# Designing a helical minibinder against guanylate kinase

How can a small protein cover exposed hydrocarbon while accommodating the charges all around it? That is the problem posed by this site on guanylate kinase from Leptospiraceae, a helical surface where isoleucines lie among acidic and basic side chains. Burying an isoleucine generally pays, whereas taking water away from an unpaired charge is costly.

The target sequence: MKAVPNLYIISSVAGGGKSTIIQALLKENPEFYFSISCTTRDPRPGDEEGKTYYFLTIPEFQKKIADGEFYEWAEVHGNYYGTPKAPILDAIKEHRVALMDLDVQGAKSVKQLRPESVTIFIEPPSREIWIERLIRRGTDSKTSIEKRIENGIIELDEAPSFDYVVINDRLEDAITEVKAILCGTKS

The starting minibinder, 69 residues long: QRSRERRRLFREMIRLLIAVIRGGASESARARVQQLVGQAESMPGMDEPERSIVEILASMLDRVLRRRQ

Here is the predicted structure of the unmutated complex.
Amino acid sequence: MKAVPNLYIISSVAGGGKSTIIQALLKENPEFYFSISCTTRDPRPGDEEGKTYYFLTIPEFQKKIADGEFYEWAEVHGNYYGTPKAPILDAIKEHRVALMDLDVQGAKSVKQLRPESVTIFIEPPSREIWIERLIRRGTDSKTSIEKRIENGIIELDEAPSFDYVVINDRLEDAITEVKAILCGTKS
Amino acid sequence: QRSRERRRLFREMIRLLIAVIRGGASESARARVQQLVGQAESMPGMDEPERSIVEILASMLDRVLRRRQ
Repeated sequence: MKAVPNLYIISSVAGGGKSTIIQALLKENPEFYFSISCTTRDPRPGDEEGKTYYFLTIPEFQKKIADGEFYEWAEVHGNYYGTPKAPILDAIKEHRVALMDLDVQGAKSVKQLRPESVTIFIEPPSREIWIERLIRRGTDSKTSIEKRIENGIIELDEAPSFDYVVINDRLEDAITEVKAILCGTKS
Repeated sequence: QRSRERRRLFREMIRLLIAVIRGGASESARARVQQLVGQAESMPGMDEPERSIVEILASMLDRVLRRRQ
């Protein structure tokens, strides 16, 4: 079977460097589509409709659930978040690479619906280096760091189930490795 | 050297945390937490960030072990 995957799902632990790698990819490849989620939370300063999120009311979101318009969705602290199918399908029809930034559960959900998609987990060099980096940054409360560690240990256990695992020790090397994975699907 | 000893301690605490999260509150897990905290308290030369690592890991281990009771 000839597979030319255009959909890539990138996951990581908090502090694993996923956002920085994605930003670098989008800067070098402006034709890539970066998936924009729908949410029912209120916009915050810096948000922009259709660029950071699609902001919906709860009834609008629930209708989209009922109509099957999401690849995945979840409720987090009283707000819904979901990944709309249509913009991704449109990007694929235009022969663009589509990138999704999802947690492990979201990545599993999309992989089930689109088995041809490619999942990439960005992993820190070791768990102790990762934890040291989180603590040494000094920007998070102790409670927030503890939550990030607890969730991240569970997420790291899931990393082997991804199609690719990329170790982010040196940022440039990790970006190069991710690019090589994406380039394997370009004609 | 001292940096290597600290990394071994942190790795062991992290390995224990993973094991406890995955399903293992036991008397031996509680004993090992006490042992590892004692090792950390007796280890000279830790800077403040390293002590914070130990404190956070010990707090997490204690909390996870209590949830499993």

All structures and outcomes here are computed predictions, with no affinity measurements behind them. The binder faces the target with helices 1 and 3, and each trial mutates the running best, initially the starting design.

## Trial 1

What does S59N do in helix 3?

Predicted affinity holds steady, and the running best stays. The binder's Ser59 hydrogen-bonds to the target's Glu146, which asparagine only grazes. That bond appears to contribute little.

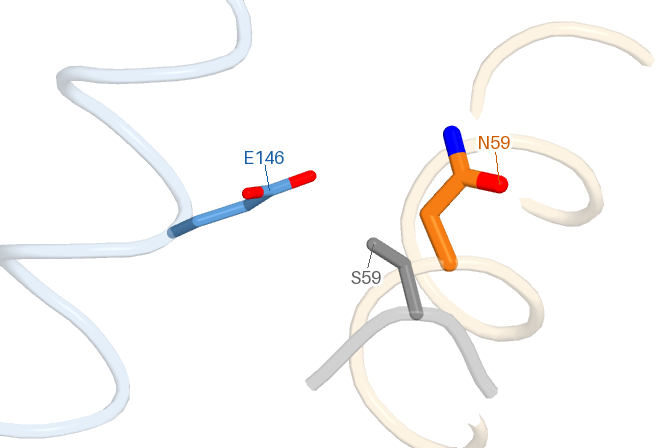
S59N beside target Glu146, with the old side chain gray, the new one orange and the target blue. Here and below, any dashes link polar atoms that lie close in one sampled model; some don't hold up in repeat predictions, and the text doesn't count them.

## Trial 2

How does F10W/R67Y, with a new aromatic ring on each contacting helix, fare?

Computed binding goes down, and the pair is dropped. Binder Phe10 originally brushes target Glu128, while binder Arg67 forms a salt bridge with target Glu150. Tyrosine cannot supply that charge, but the variant has no reliable pose, and either mutation could be responsible.

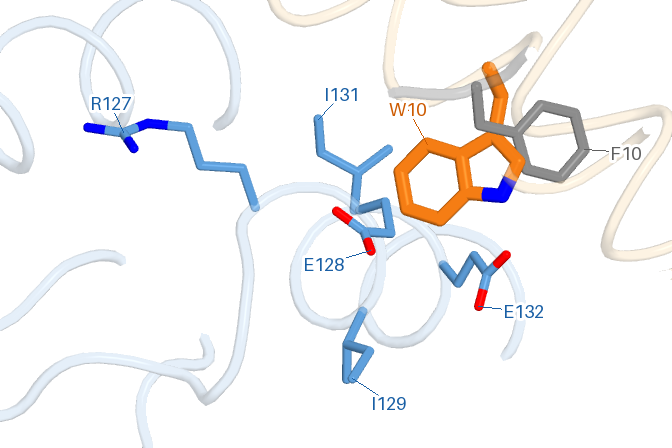
F10W overlaid on the earlier pose, near target Arg127, Glu128, Ile131 and Glu132.

## Trial 3

What happens when R11L/E55L replaces two charges with leucines?

The pair is predicted to be damaging and is set aside. In the running best, Arg11 on helix 1 pairs with target Glu128, and Glu55 on helix 3 lies at the edge of target Lys142. Removing complementary charges may be the cost, although the new complex is too uncertain to show it.

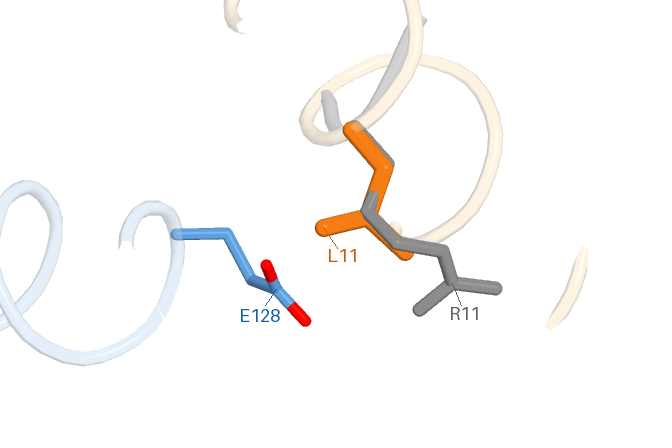
R11L overlaid on the earlier pose, beside target Glu128.

## Trial 4

Does R11K, which preserves the positive charge, make a difference?

It is predicted to be tolerated, leaving the running best in place. Lysine loses the salt bridge to target Glu128 and finds no lasting partner, while binder Ile21 gains contact with target Glu150. This bridge seems dispensable.

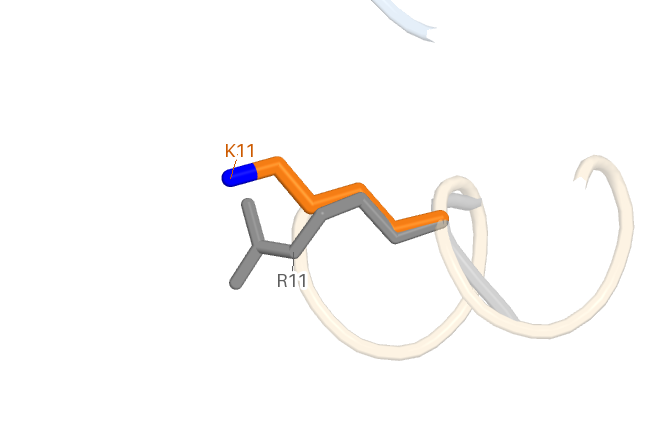
R11K, with the old binder overlaid on the new pose and no target residue close enough to draw.

## Trial 5

What follows from R11Q/I14L in helix 1?

Computed binding is essentially unchanged, and neither mutation is kept. Gln11 rests against target Glu128 without a salt bridge, and Leu14 covers target Arg127, Glu128 and Ile131 as isoleucine does. Binder Ile21 loses its contact with target Ile153, at no evident net cost.

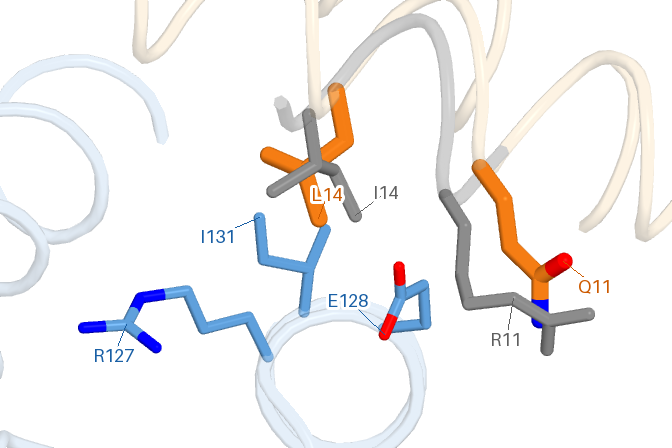
R11Q/I14L with target Arg127, Glu128 and Ile131.

## Trial 6

How does I14L/E50Q compare with the running best?

Predicted affinity stays level, so the starting design remains. Leu14 again preserves the isoleucine's contacts, and position 50 on helix 3 has no stable partner as either residue. Binder Phe10 now settles against target Glu128 and Ile131. Position 14 appears to accept either aliphatic side chain.

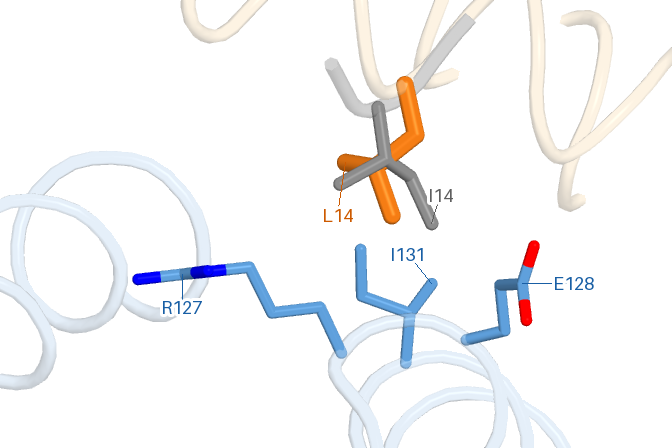
I14L against target Arg127, Glu128 and Ile131.

## Trial 7

What is the effect of the two lysines in R11K/E55K?

The combination is computed to be unfavorable and is discarded. No dependable pose emerges, but R11K alone is tolerated, which points to E55K or its interplay with Lys11. Reversing the charge near target Lys142 could introduce repulsion.

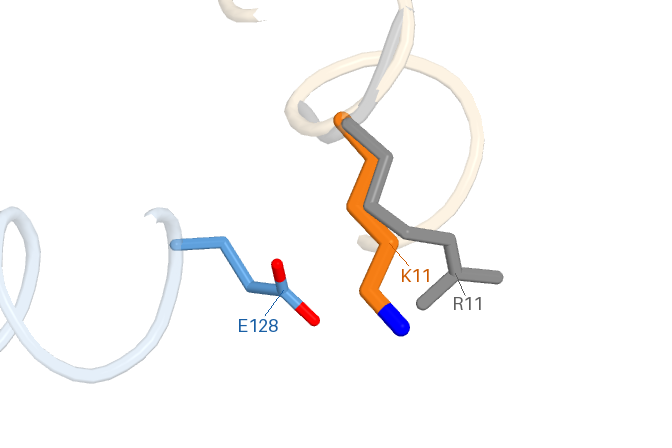
R11K overlaid on the earlier pose, beside target Glu128.

## Trial 8

What comes of exchanging two isoleucines in I14L/I56T?

Predicted affinity falls, and both isoleucines stay. Ile56 on helix 3 normally nestles against target Ile135, Lys142 and Ile145, but the variant cannot be placed reliably. Since I14L is tolerated in other pairs, suspicion falls on threonine, which is smaller and brings a hydroxyl to a largely nonpolar patch.

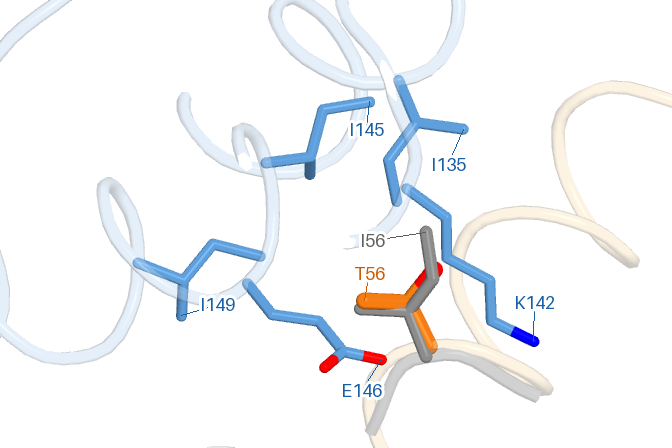
I56T overlaid on the earlier pose, near target Ile135, Lys142, Ile145 and Ile149.

## Trial 9

How does the design respond to I56K alone?

Computed binding goes down, so lysine is not carried forward. Its contacts are uncertain, but a positive charge would plausibly be ill suited to a place beside the target's Ile135, Ile145 and like-charged Lys142.

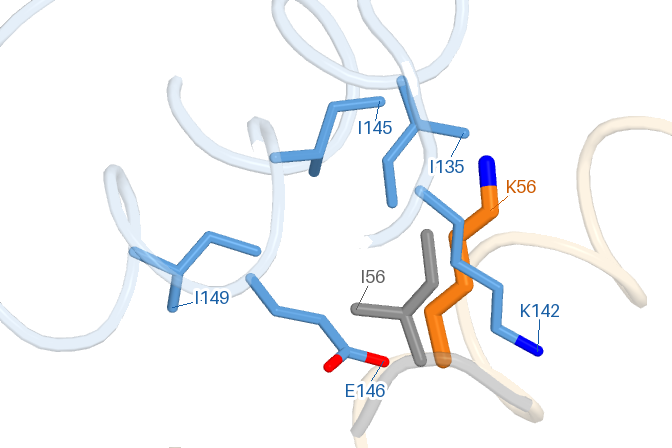
I56K overlaid on the earlier pose, near target Ile135, Lys142, Ile145 and Ile149.

## Trial 10

What does R63M change in helix 3?

The mutation is predicted to be tolerated, without displacing the running best. Salt bridges to target Glu146 and Glu150 give way to glancing methionine contacts. Elsewhere, binder Arg7 pairs with target Glu132, though it also approaches the like-charged Arg136, and binder Ser59 hydrogen-bonds to target Lys142. The new pairings may offset the loss.

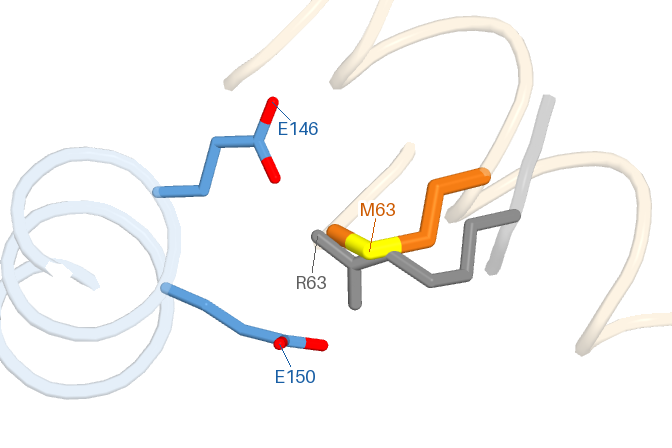
R63M beside target Glu146 and Glu150.

## Trial 11

What happens with P49I/I53M, near the start of helix 3?

The modelled interface improves greatly, and this variant becomes the running best. Ile49 keeps proline's contact with target Arg136 and adds Glu132. Met53 retains target Glu132 and Ile135 and extends to Glu128 and Ile131.

Long, flexible methionine probably covers more of the target's isoleucines and the carbon stems of its glutamates. Replacing proline may also alter the local backbone. The mutations arrive together, so neither can claim the gain alone.

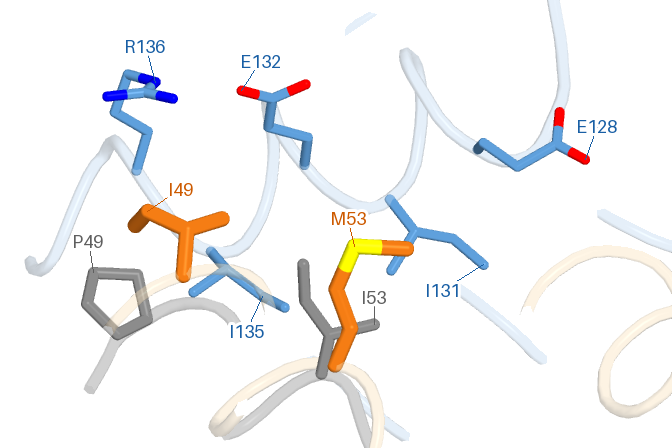
P49I/I53M against target Glu128, Ile131, Glu132, Ile135 and Arg136.

## Trial 12

How does E55D/L57E, further along helix 3, fare?

Predicted affinity falls sharply, and the pair is rejected. Asp55 skims target Lys142 much as glutamate does, while Glu57 loses leucine's light touch on target Ile131. Such small contact changes do not explain so large a drop. Leu57 may support the binder's own fold, and aspartate favors helices less than glutamate does.

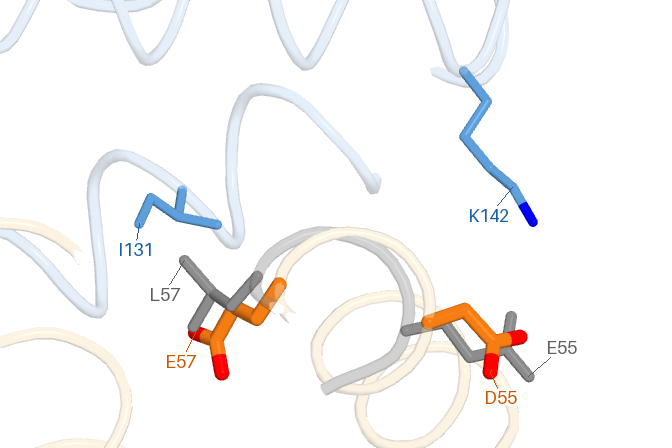
E55D/L57E with target Ile131 and Lys142.

## Trial 13

Does moving a side-chain branch with I49L matter?

Computed binding hardly moves, and Ile49 stays. Leucine keeps the contact with target Glu132 and trades Arg136 for Ile135. Either aliphatic shape seems to suit this spot.

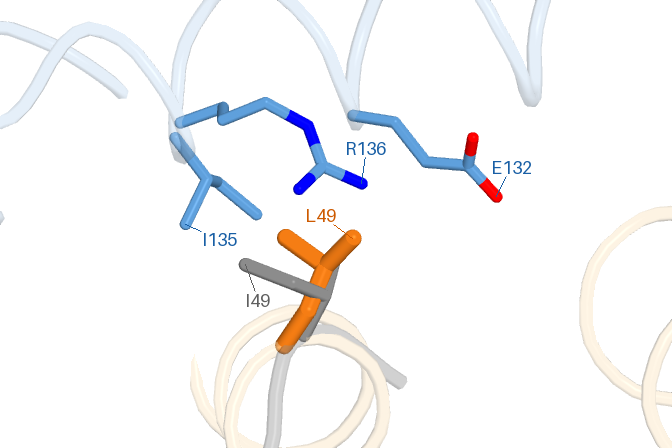
I49L near target Glu132, Ile135 and Arg136.

## Trial 14

What about the same exchange in I56L?

The modelled interface deteriorates, so Ile56 is retained. Leucine still meets target Ile135, Lys142 and Ile145, and even adds Glu146 and Ile149, so lost contacts are not the explanation. Together with the threonine and lysine variants, this suggests that the position needs isoleucine's shape as well as its nonpolar character.

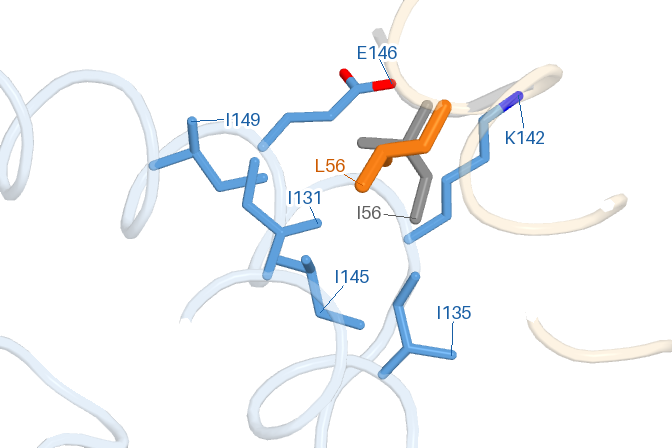
I56L among target Ile135, Lys142, Ile145, Glu146 and Ile149.

## Trial 15

What results from R63M/R67Y at the far end of helix 3?

This pair is computed to be unfavorable, and both arginines stay. Their salt bridges to target Glu146 and Glu150 vanish: Met63 only brushes Glu146, and Tyr67 has no consistent partner. R63M alone is tolerated in the starting design, so Arg67 may matter more, or this acidic patch may need at least one positive partner.

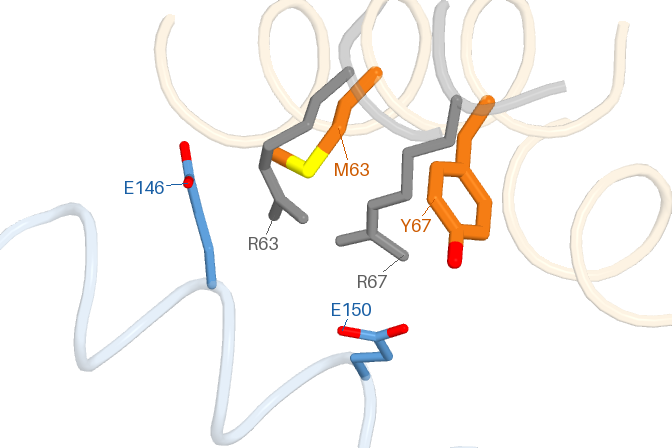
R63M/R67Y beside target Glu146 and Glu150.

## Trial 16

What does I18S, placing a small polar residue in helix 1, do?

Predicted affinity rises, and Ser18 joins the running best. Where isoleucine leans on target Ile153, serine hydrogen-bonds to target Arg127. Binder Ile21 also gains target Ile154, while binder Ile56 loses target Ile145. The benefit may come from the new bond, or from a smaller side chain letting the helix settle differently.

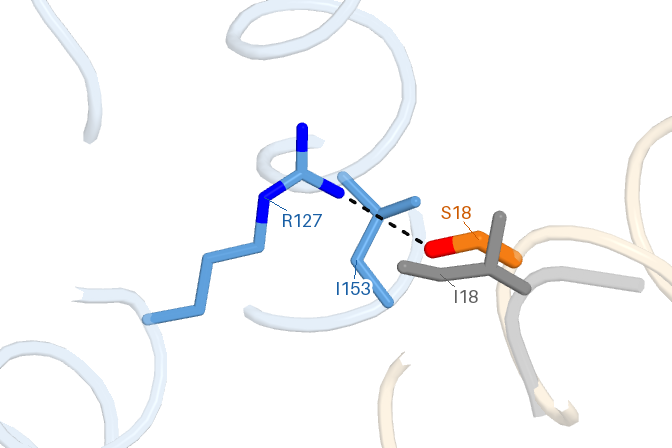
I18S with target Arg127 and Ile153.

## Trial 17

How does the neighboring mutation A19I turn out?

It is computed to be neutral and is not kept. Neither alanine nor isoleucine makes lasting contact with the target, so the added hydrocarbon presumably has nothing there to cover.

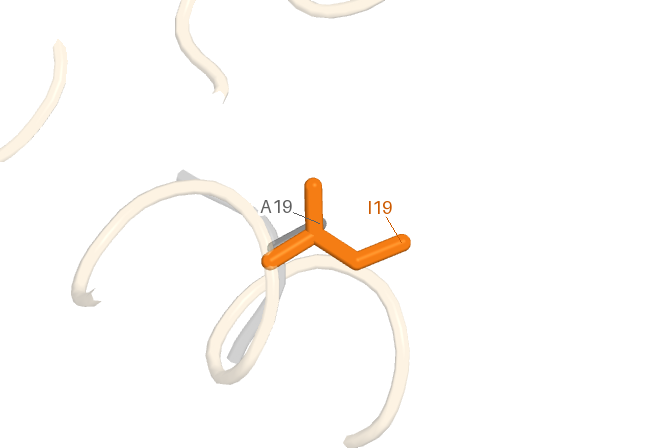
A19I, with no target residue close enough to draw.

## Trial 18

What is the effect of F10I/G23D in helix 1?

The pair is predicted to be advantageous and is carried forward. Direct contacts do not explain why: Ile10 merely grazes target Glu128, as phenylalanine does, and position 23 has no steady partner before or after. Elsewhere, binder Arg7 gains salt bridges to target Glu128 and Glu132, and binder Ile49 shifts from target Ile135, which it touches in the preceding running best, to Glu132. The effect may be indirect and cannot be assigned to either mutation.

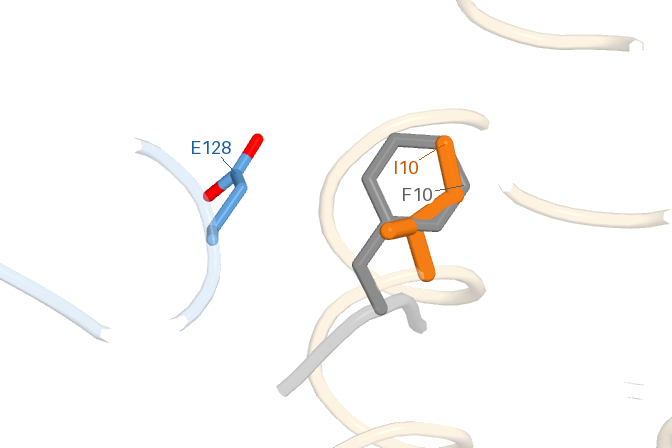
F10I beside target Glu128.

## What this target wants from a binder

The overall best design carries F10I/I18S/G23D/P49I/I53M. Its predicted binding is far better than that of the start, and its interface is modelled with confidence.

Its sequence: QRSRERRRLIREMIRLLSAVIRDGASESARARVQQLVGQAESMPGMDEIERSMVEILASMLDRVLRRRQ

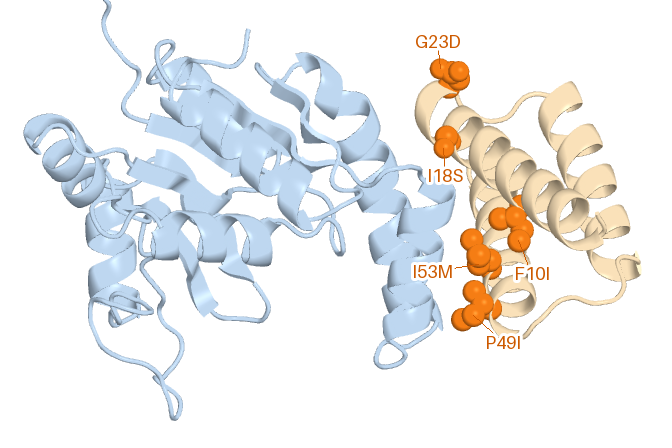
The whole final complex, with the target pale blue, the binder pale orange and side chains that differ from the start as orange spheres.

The predictions favor a nonpolar center laid over the target's isoleucines. On binder helix 3, Ile49 and Met53 together cover the target stretch from Glu128 to Arg136, Ile56 meets Ile135 and Lys142, and Met60 covers Ile149. On helix 1, Ile14 meets target Ile131, while Leu17 and Ile21 lie against target Ile153. Leucine appears acceptable at binder positions 14 and 49, but position 56 prefers isoleucine to every alternative tried. The roles of positions 17, 21 and 60 rest on modelled contacts alone.

Around that center, the predictions favor complementary polar groups: a small hydrogen-bonding serine at binder position 18 for target Arg127, binder Arg7 and Arg11 toward target Glu128 and Glu132, and binder Arg63 and Arg67 toward target Glu146 and Glu150. Individual polar contacts from positions 11, 59 and 63 appear expendable.

They argue against polar or charged residues at position 56, against replacing Arg63 and Arg67 together and, less certainly because the mutations come in pairs, against changing Glu55 or putting a charge at position 57.